# Side-chain swaps in a nanobody designed against a ubiquitin-like domain

The target is a ubiquitin-like domain-containing protein from Endopterygota.

Target sequence, possibly one domain of the protein: MIITLKNLQQQTFTIEIDPSKTVKDLKDKIEAQEKYPALHQKLIYAGKILVDDDPLTQYNIDEKKFIVVMVSKPKVAETSTSNTDDAAKERTRYF

Starting nanobody (VHH) binder, numbered sequentially along the chain: QVQLQESGGGLVQAGGSLRLSCAASGNSEVLELMGWYRQAPGKEREFVAAILIGGITFYADSVKGRFTISRDNAKNTVYLQMNSLKPEDTAVYYCASMTEPYWGQGTQVTVSS

Modelled complex:
């Protein structure tokens, strides 16, 4: 299937992926193509944040719609000691 | 048909506050992820904040701790509470659906020093 994604700058790109693959597999393909670190990606579709272990078929993705990709700022060693943003104290994401 | 209508802009002194509103009409898919963007003179439009229908929020680094996005699903309305305003917050603020290509007309916010 061909998935269209939109970033917060309103730029679009496409990823071709087997719909039996997981959300994590999609994030890995996005990292390979767009260089967004997969651990820092949030994918939003149908009012939900997509969960890494779920198969893409679970979300009934319409190829005519966008998945919104939000990328938290990459961790630089000097500015943050945490290597995952999931451990952040505040659950509000900053982009 | 989807319509987004912003209100609440105006002139305010630095350090002051404003609350923007965005009334939405349309299907439930428009409301799934709503947000605010802003465009200052001579700059590109930038992301400010977004909110999922379930209430999870996202903020640009430049506004974190000062701006709060919220929603009232019964009224199909999204709010942006802007506190501790700075002259660099001066812009036209746009409400948007982030899953569909719908935008409001914009509301001017001017912060004087």

All structures and binding effects described here were computed, and none was measured.

## 1. Y59D

Our model estimated that Y59D left binding about the same. The binder's Y59, in CDR2, only grazed target Y94 and F95, and aspartate kept a faint contact with Y94. The ring probably contributed little, so a small charged group could replace it. The starting design remained the running best.

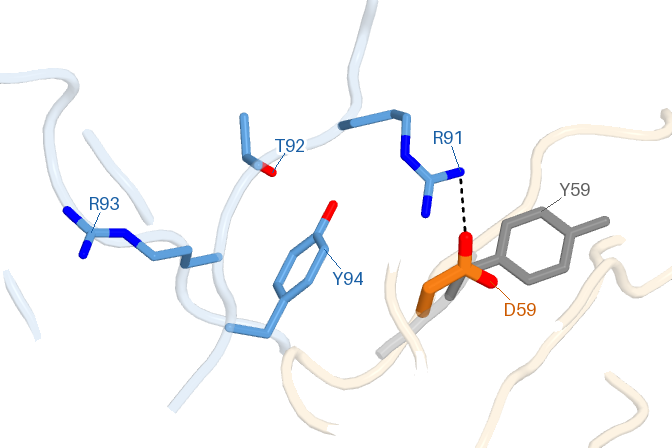
Y59D near target R91, T92, R93 and Y94, with the old side chain gray, the new one orange and target residues blue. Each close-up shows one of several predicted models, with close polar atoms joined by dashes; the text follows the consensus of the predictions, so the two can differ.

## 2. L33R

L33R was predicted to be highly detrimental to binding. In CDR1, L33 had rested against a hydrophobic patch formed by target I44, V68 and M70. With arginine, the model could not place the binder reliably. Burying a charge among nonpolar side chains costs water interactions without replacing them, a likely reason for the decline. Leucine stayed.

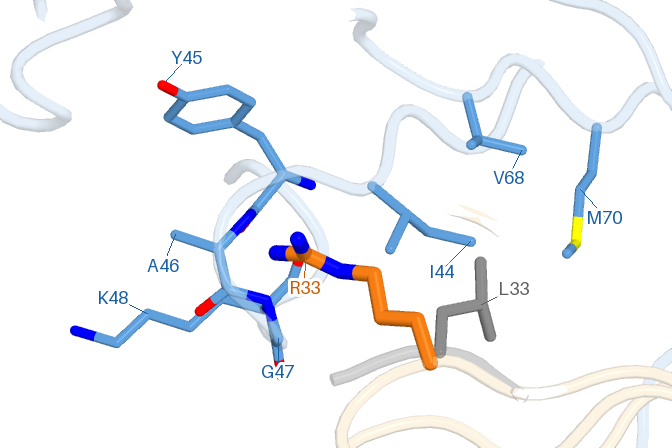
L33R, overlaid on the earlier design's pose, with target I44, V68 and M70.

## 3. T99N

The T99N variant's modelled grip on the target was tighter than before. Threonine at this CDR3 position had just brushed target F66 and V68. Asparagine hydrogen-bonded to the backbone of target I44 and F66, and its own backbone also paired with that of F66. An amide can both donate and accept hydrogen bonds, which plausibly suited these main-chain groups.

Elsewhere, binder Y37 met target Q10, binder L52 met target I44, and the binder's M98 backbone bonded to target K6, while binder L33 lost target M70. This variant became the running best.

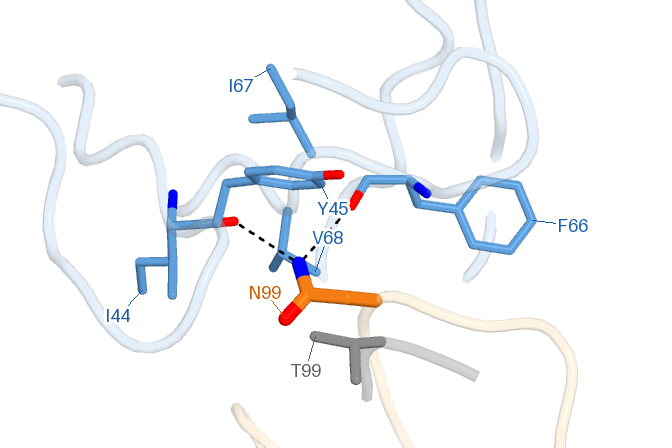
T99N beside target I44, Y45, F66, I67 and V68.

## 4. L52Q

The L52Q variant was predicted to be a much weaker binder than the running best. L52, in CDR2, had lain against target I44 and G47, and the glutamine variant had no dependable binding pose. The two side chains are similar in size, so the trouble was probably a polar amide on a surface that favored hydrocarbon. The swap was dropped.

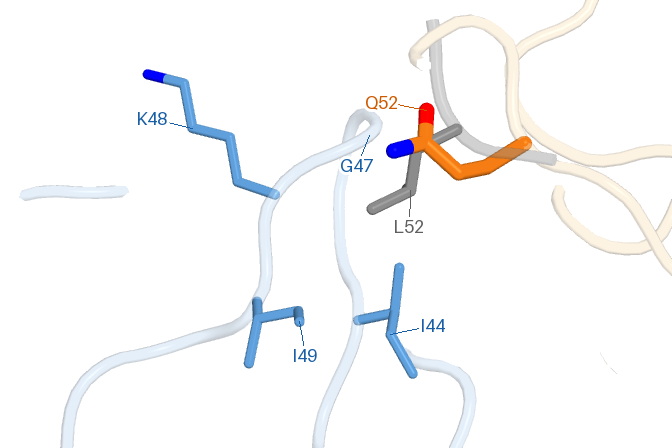
L52Q with target I44, G47, K48 and I49.

## 5. M98Y

In this model, M98Y appeared to leave the binder far worse at binding. M98, in CDR3, had touched target V68 and hydrogen-bonded through its backbone to target K6. With tyrosine, the binder's position became uncertain. Methionine is slender and flexible, and a rigid ring may not have fitted the same space. M98 was retained.

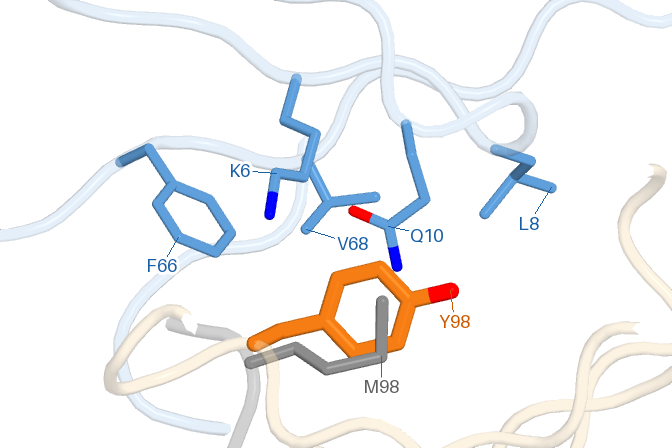
M98Y among target K6, L8, Q10, F66 and V68.

## 6. E32D

Our model estimated that E32D boosted binding. Both glutamate and aspartate at this CDR1 position sat against target A46 and G47, so the contacts did not explain the gain. Aspartate keeps the charge and is one methylene shorter, which might fit this loop more comfortably. E32D joined T99N in the running best.

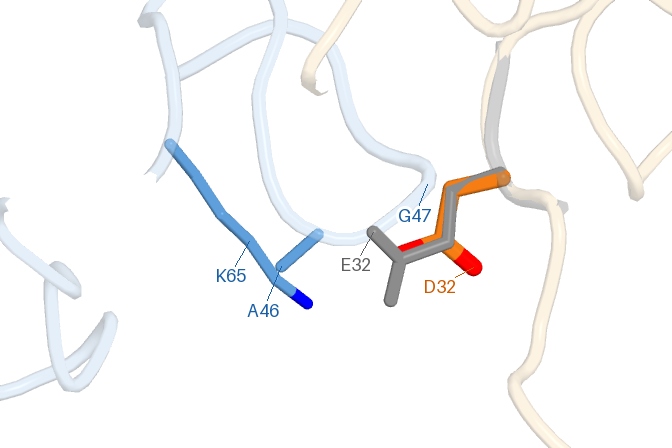
E32D near target A46, G47 and K65.

## 7. E100I

Relative to the running best, E100I was likely very harmful to binding. E100, in CDR3, had lain along target K65 and formed a salt bridge with it. Isoleucine only skimmed target K6 and F66, and the pose shifted. Binder N99 lost its bond to the target's I44 backbone and its backbone pairing with F66, while binder M98 left target V68.

New contacts joined binder E29, Y37 and F58 to target K65, L8 and K42, respectively. They apparently could not make up for the unseated CDR3, and the swap was discarded.

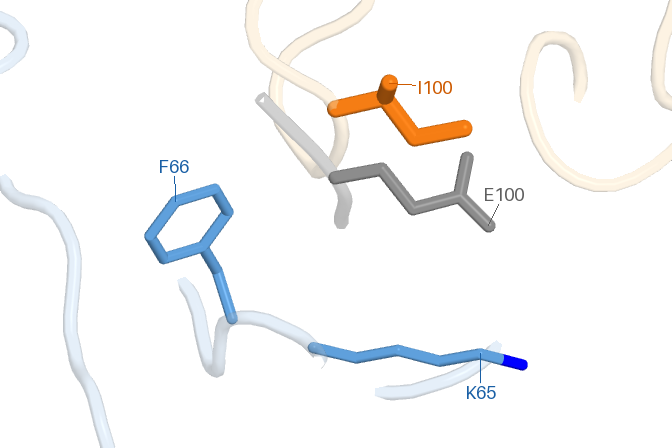
E100I beside target K65 and F66.

## 8. E100F

E100F tightened the binder's predicted grip. Phenylalanine gave up glutamate's salt bridge but still lay against target K65, and binder E29 formed a salt bridge with that lysine instead. Binder I56 and F58 also gained contact with target I49.

An aromatic face can sit well against a lysine's hydrocarbon stem or charged tip. Glutamate and phenylalanine both reached K65 where isoleucine had not, suggesting that this contact mattered more than a negative charge at position 100. The running best now carried E32D/T99N/E100F.

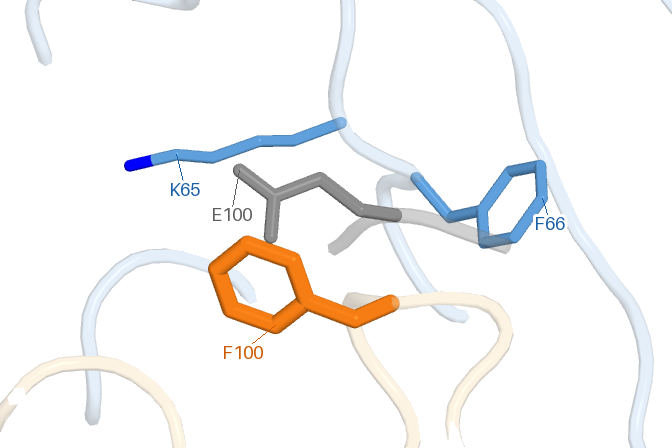
E100F beside target K65 and F66.

## 9. T57N

The T57N variant was about equal to the running best in predicted binding. T57, in CDR2, had made only glancing contact with target R93. N57 formed backbone-to-backbone hydrogen bonds with target R91 and R93, which also met binder I56 and F58, respectively. These residues lie in the target's C-terminal tail, where extra contacts seemed to add little. Threonine was kept.

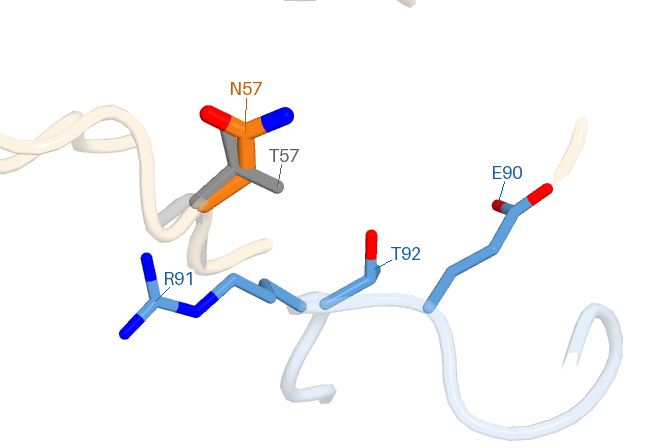
T57N near target E90, R91 and T92.

## 10. F58N

In this model, F58N appeared to weaken binding. The F58 ring, in CDR2, had touched target I49, M70 and F95. Asparagine kept the latter two and hydrogen-bonded to the F95 backbone, but no longer reached I49.

Binder L33, L52 and I56 gained contact with target F95, while I56 lost target I49 and binder Y59 and D61 lost their backbone pairing with F95. The ring had probably helped organize both the I49 contact and the tail. The swap was not adopted.

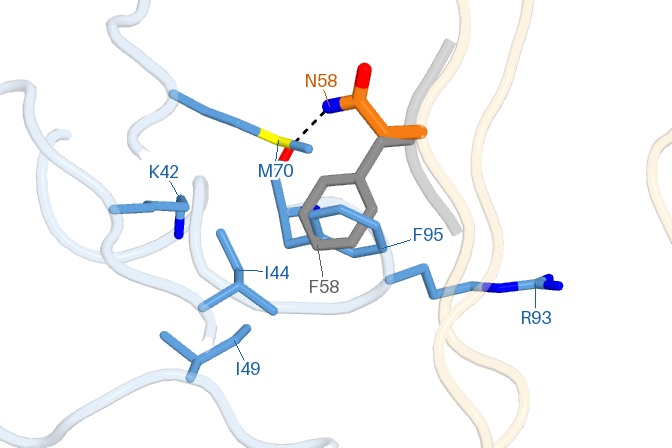
F58N with target I44, I49, M70 and F95.

## 11. L33Y

Our model estimated that L33Y sharply diminished binding. Tyrosine touched target I44 and V68, just as leucine had, but CDR2 suffered: binder L52 lost target I44, and binder I56 and F58 lost target I49. The larger ring may have propped the surfaces apart. Together with L33R, this suggested that the position needed a compact nonpolar side chain, and leucine stayed.

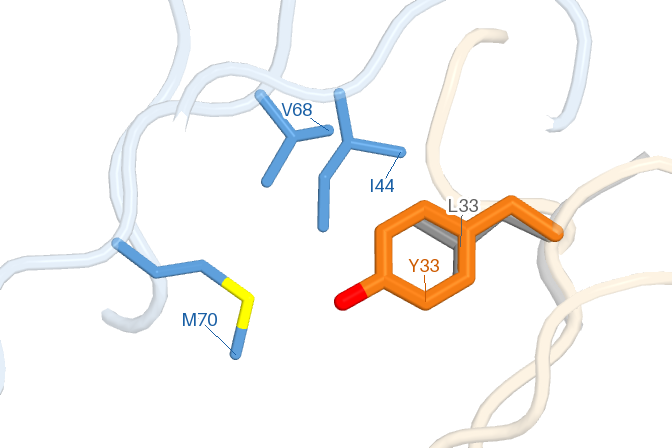
L33Y against target I44, V68 and M70.

## 12. G55Y

G55Y was likely neutral for binding, relative to the running best. Neither glycine nor tyrosine at this CDR2 position made lasting contact with the target. Binder I56 gained contact with target R91, and binder T57 hydrogen-bonded to its backbone. The added ring presumably had room but nothing useful to hold, and it was not carried forward.

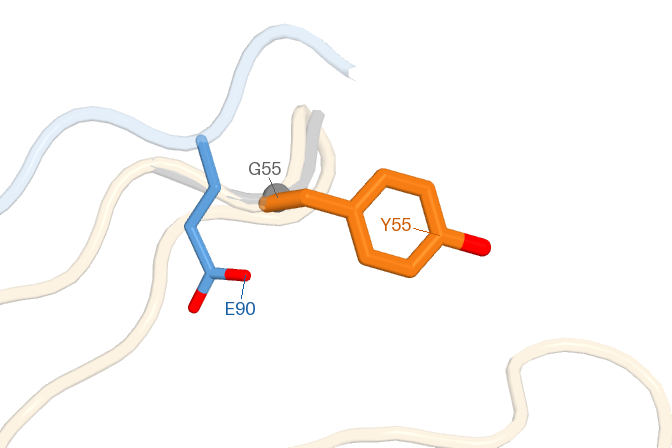
G55Y near target E90.

## 13. Y59H

The Y59H variant's computed grip was essentially no tighter or looser than before. By this stage, binder Y59 lay against target Y94 and paired through its backbone with target R93 and F95. Histidine preserved all of this and added a hydrogen bond to target T92, while binder T57 gained bonds to target R91, T92 and R93. Exposed hydrogen bonds largely replace bonds to water, which may explain the lack of benefit. The running best was unchanged.

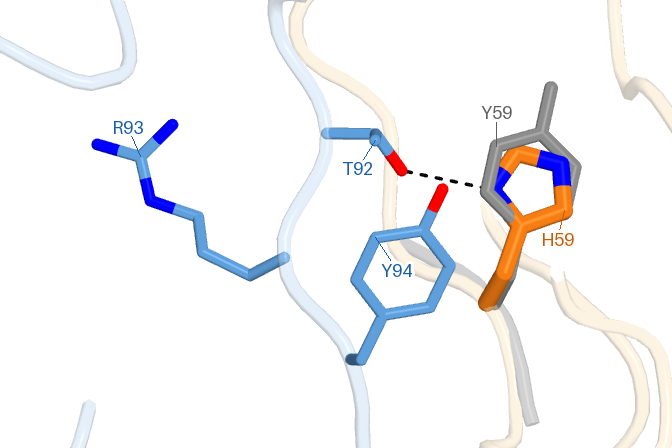
Y59H alongside target T92, R93 and Y94.

## 14. N99M

The N99M variant was predicted to bind far more weakly than the running best. Methionine touched target I44, Y45 and V68 but made none of asparagine's hydrogen bonds to the target backbone. Binder L33 regained target M70, whereas binder F58, M98 and F100 lost target I49, V68 and K65, respectively. Nonpolar contact seemed a poor substitute for the bonds that had positioned CDR3, so N99 remained.

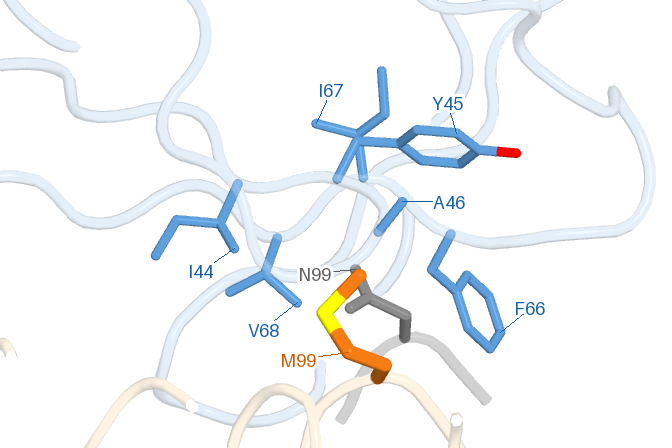
N99M among target I44, Y45, F66 and V68.

## 15. Y59L

In this model, Y59L appeared to leave binding much as it was. Leucine kept tyrosine's contact with target Y94 and its backbone pairing with R93 and F95, and also touched target T92. Binder T57 gained bonds to the backbone of target R91 and R93. Main-chain pairing can survive many substitutions, which fitted the tolerance seen at this position. Tyrosine stayed.

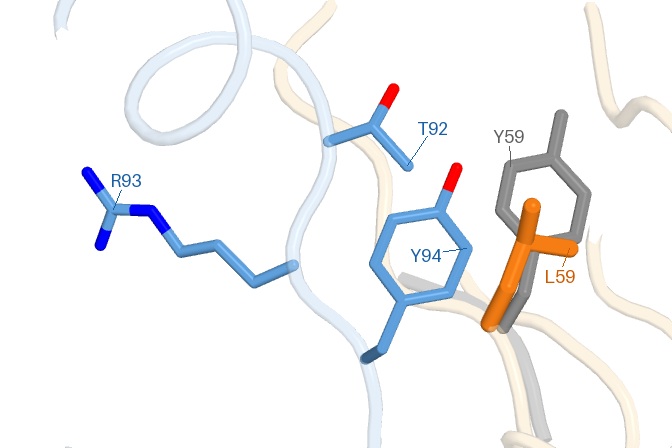
Y59L alongside target T92, R93 and Y94.

## 16. F100A

Our model estimated that F100A greatly reduced binding. Alanine hydrogen-bonded through its backbone to target K6 but lost the ring's contact with target K65. Binder M98 also left target V68, and binder Y59 and D61 no longer paired with target F95. Like isoleucine, alanine failed to engage K65, supporting the inference that this contact helped seat CDR3. F100 was retained.

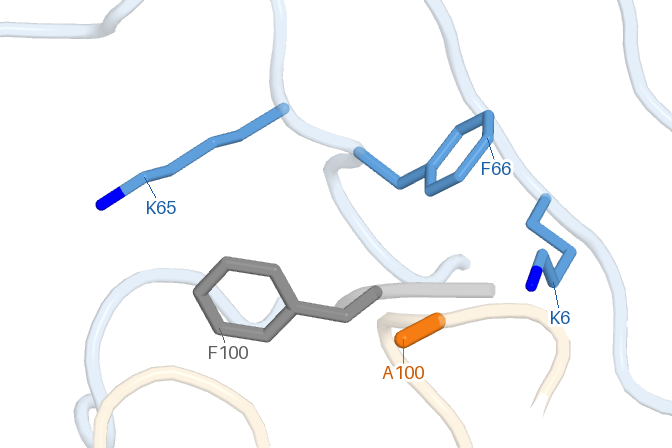
F100A with target K6, K65 and F66.

## 17. T57K

T57K was predicted to make little difference to binding. Where threonine had grazed target R93, lysine paired with the backbone of target R91 and R93, and binder F58 gained contact with R93. Asparagine had made the same backbone bonds, so side-chain identity probably mattered little here. The swap was not kept.

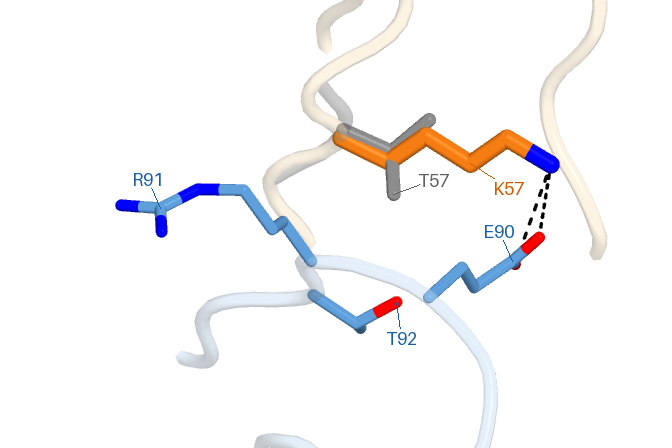
T57K near target E90, R91 and T92.

## 18. F58L

The F58L variant's predicted grip was much looser than before. Leucine kept the ring's contacts with target M70 and F95 but missed I49. Binder L52 also lost target I49, and binder Y59 and D61 lost their backbone pairing with target F95.

Hydrophobicity alone was apparently insufficient, since both smaller replacements lacked phenylalanine's reach. Asparagine's hydrogen bond to target F95 may have softened its loss, but that is uncertain. F58 stayed.

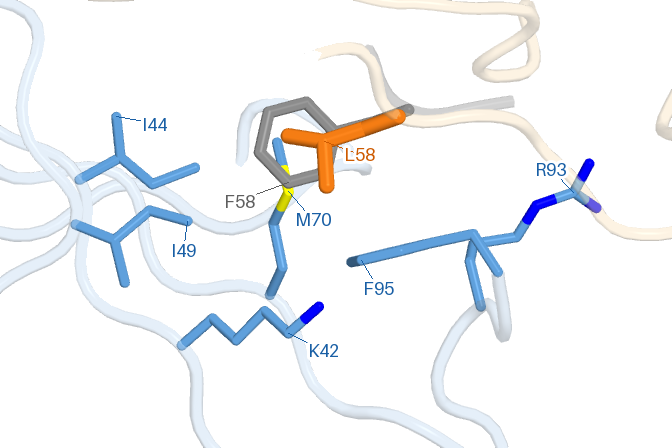
F58L with target I44, I49, M70 and F95.

## 19. N99K

The N99K variant was computed to be a far weaker binder than the running best. Asparagine's hydrogen bonds disappeared, and lysine only brushed target K6, A46, F66 and V68. Binder L33 regained target M70, but binder Y37 and M98 lost their bonds to target Q10 and K6, and binder P101 left target F66. Like methionine, lysine was probably too long and lacked the amide that suited this site. It was not adopted.

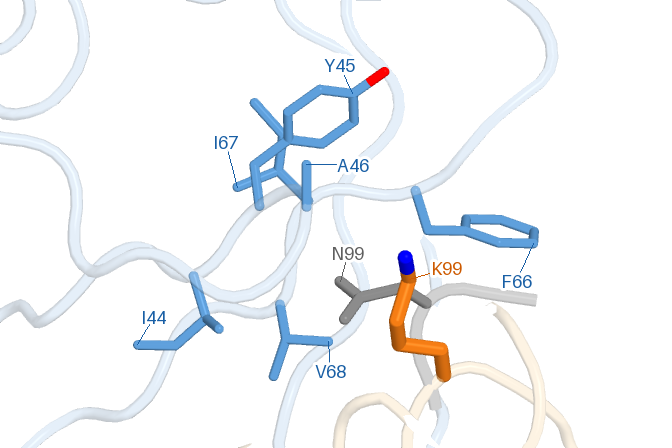
N99K among target I44, A46, F66 and V68.

## The final design

The best design overall carried E32D/T99N/E100F. It was predicted to bind far better than the starting nanobody, with a confidently modelled interface.

Final sequence: QVQLQESGGGLVQAGGSLRLSCAASGNSEVLDLMGWYRQAPGKEREFVAAILIGGITFYADSVKGRFTISRDNAKNTVYLQMNSLKPEDTAVYYCASMNFPYWGQGTQVTVSS

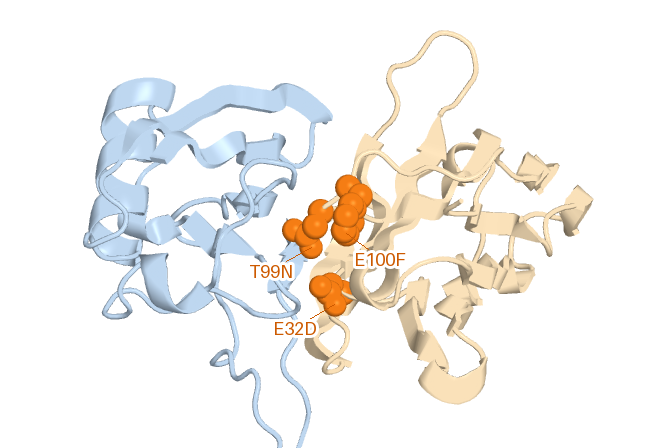
The final complex, with the target pale blue, the binder pale orange and side chains that differ from the start as orange spheres.

## What this target wants from a binder

The predictions favor well-fitted nonpolar side chains over target I44, I49, V68 and M70. On the binder, that means leucine at 33 and 52, phenylalanine at 58 and flexible methionine at 98. They disfavor charge at 33, polarity at 52, bulky rings at 33 or 98, and smaller side chains at 58.

Beside that patch, they favor asparagine at binder position 99 to bond with the backbone of target I44 and F66, and disfavor long replacements. Position 100 does best with an aromatic ring against target K65, while binder E29 supplies the salt bridge. Side chains that miss K65 are best avoided. At binder position 32, aspartate is preferred to glutamate for reasons the contacts leave open.

Binder Y37, F47 and W103 complete the modelled interface around target L8 and Q10, though none was varied. Binder positions 55, 57 and 59 tolerated every swap tried, and extra bonds to the target's tail brought no clear predicted gain. The predictions favor preserving the hydrophobic fit and the CDR3 contacts over simply adding more contacts.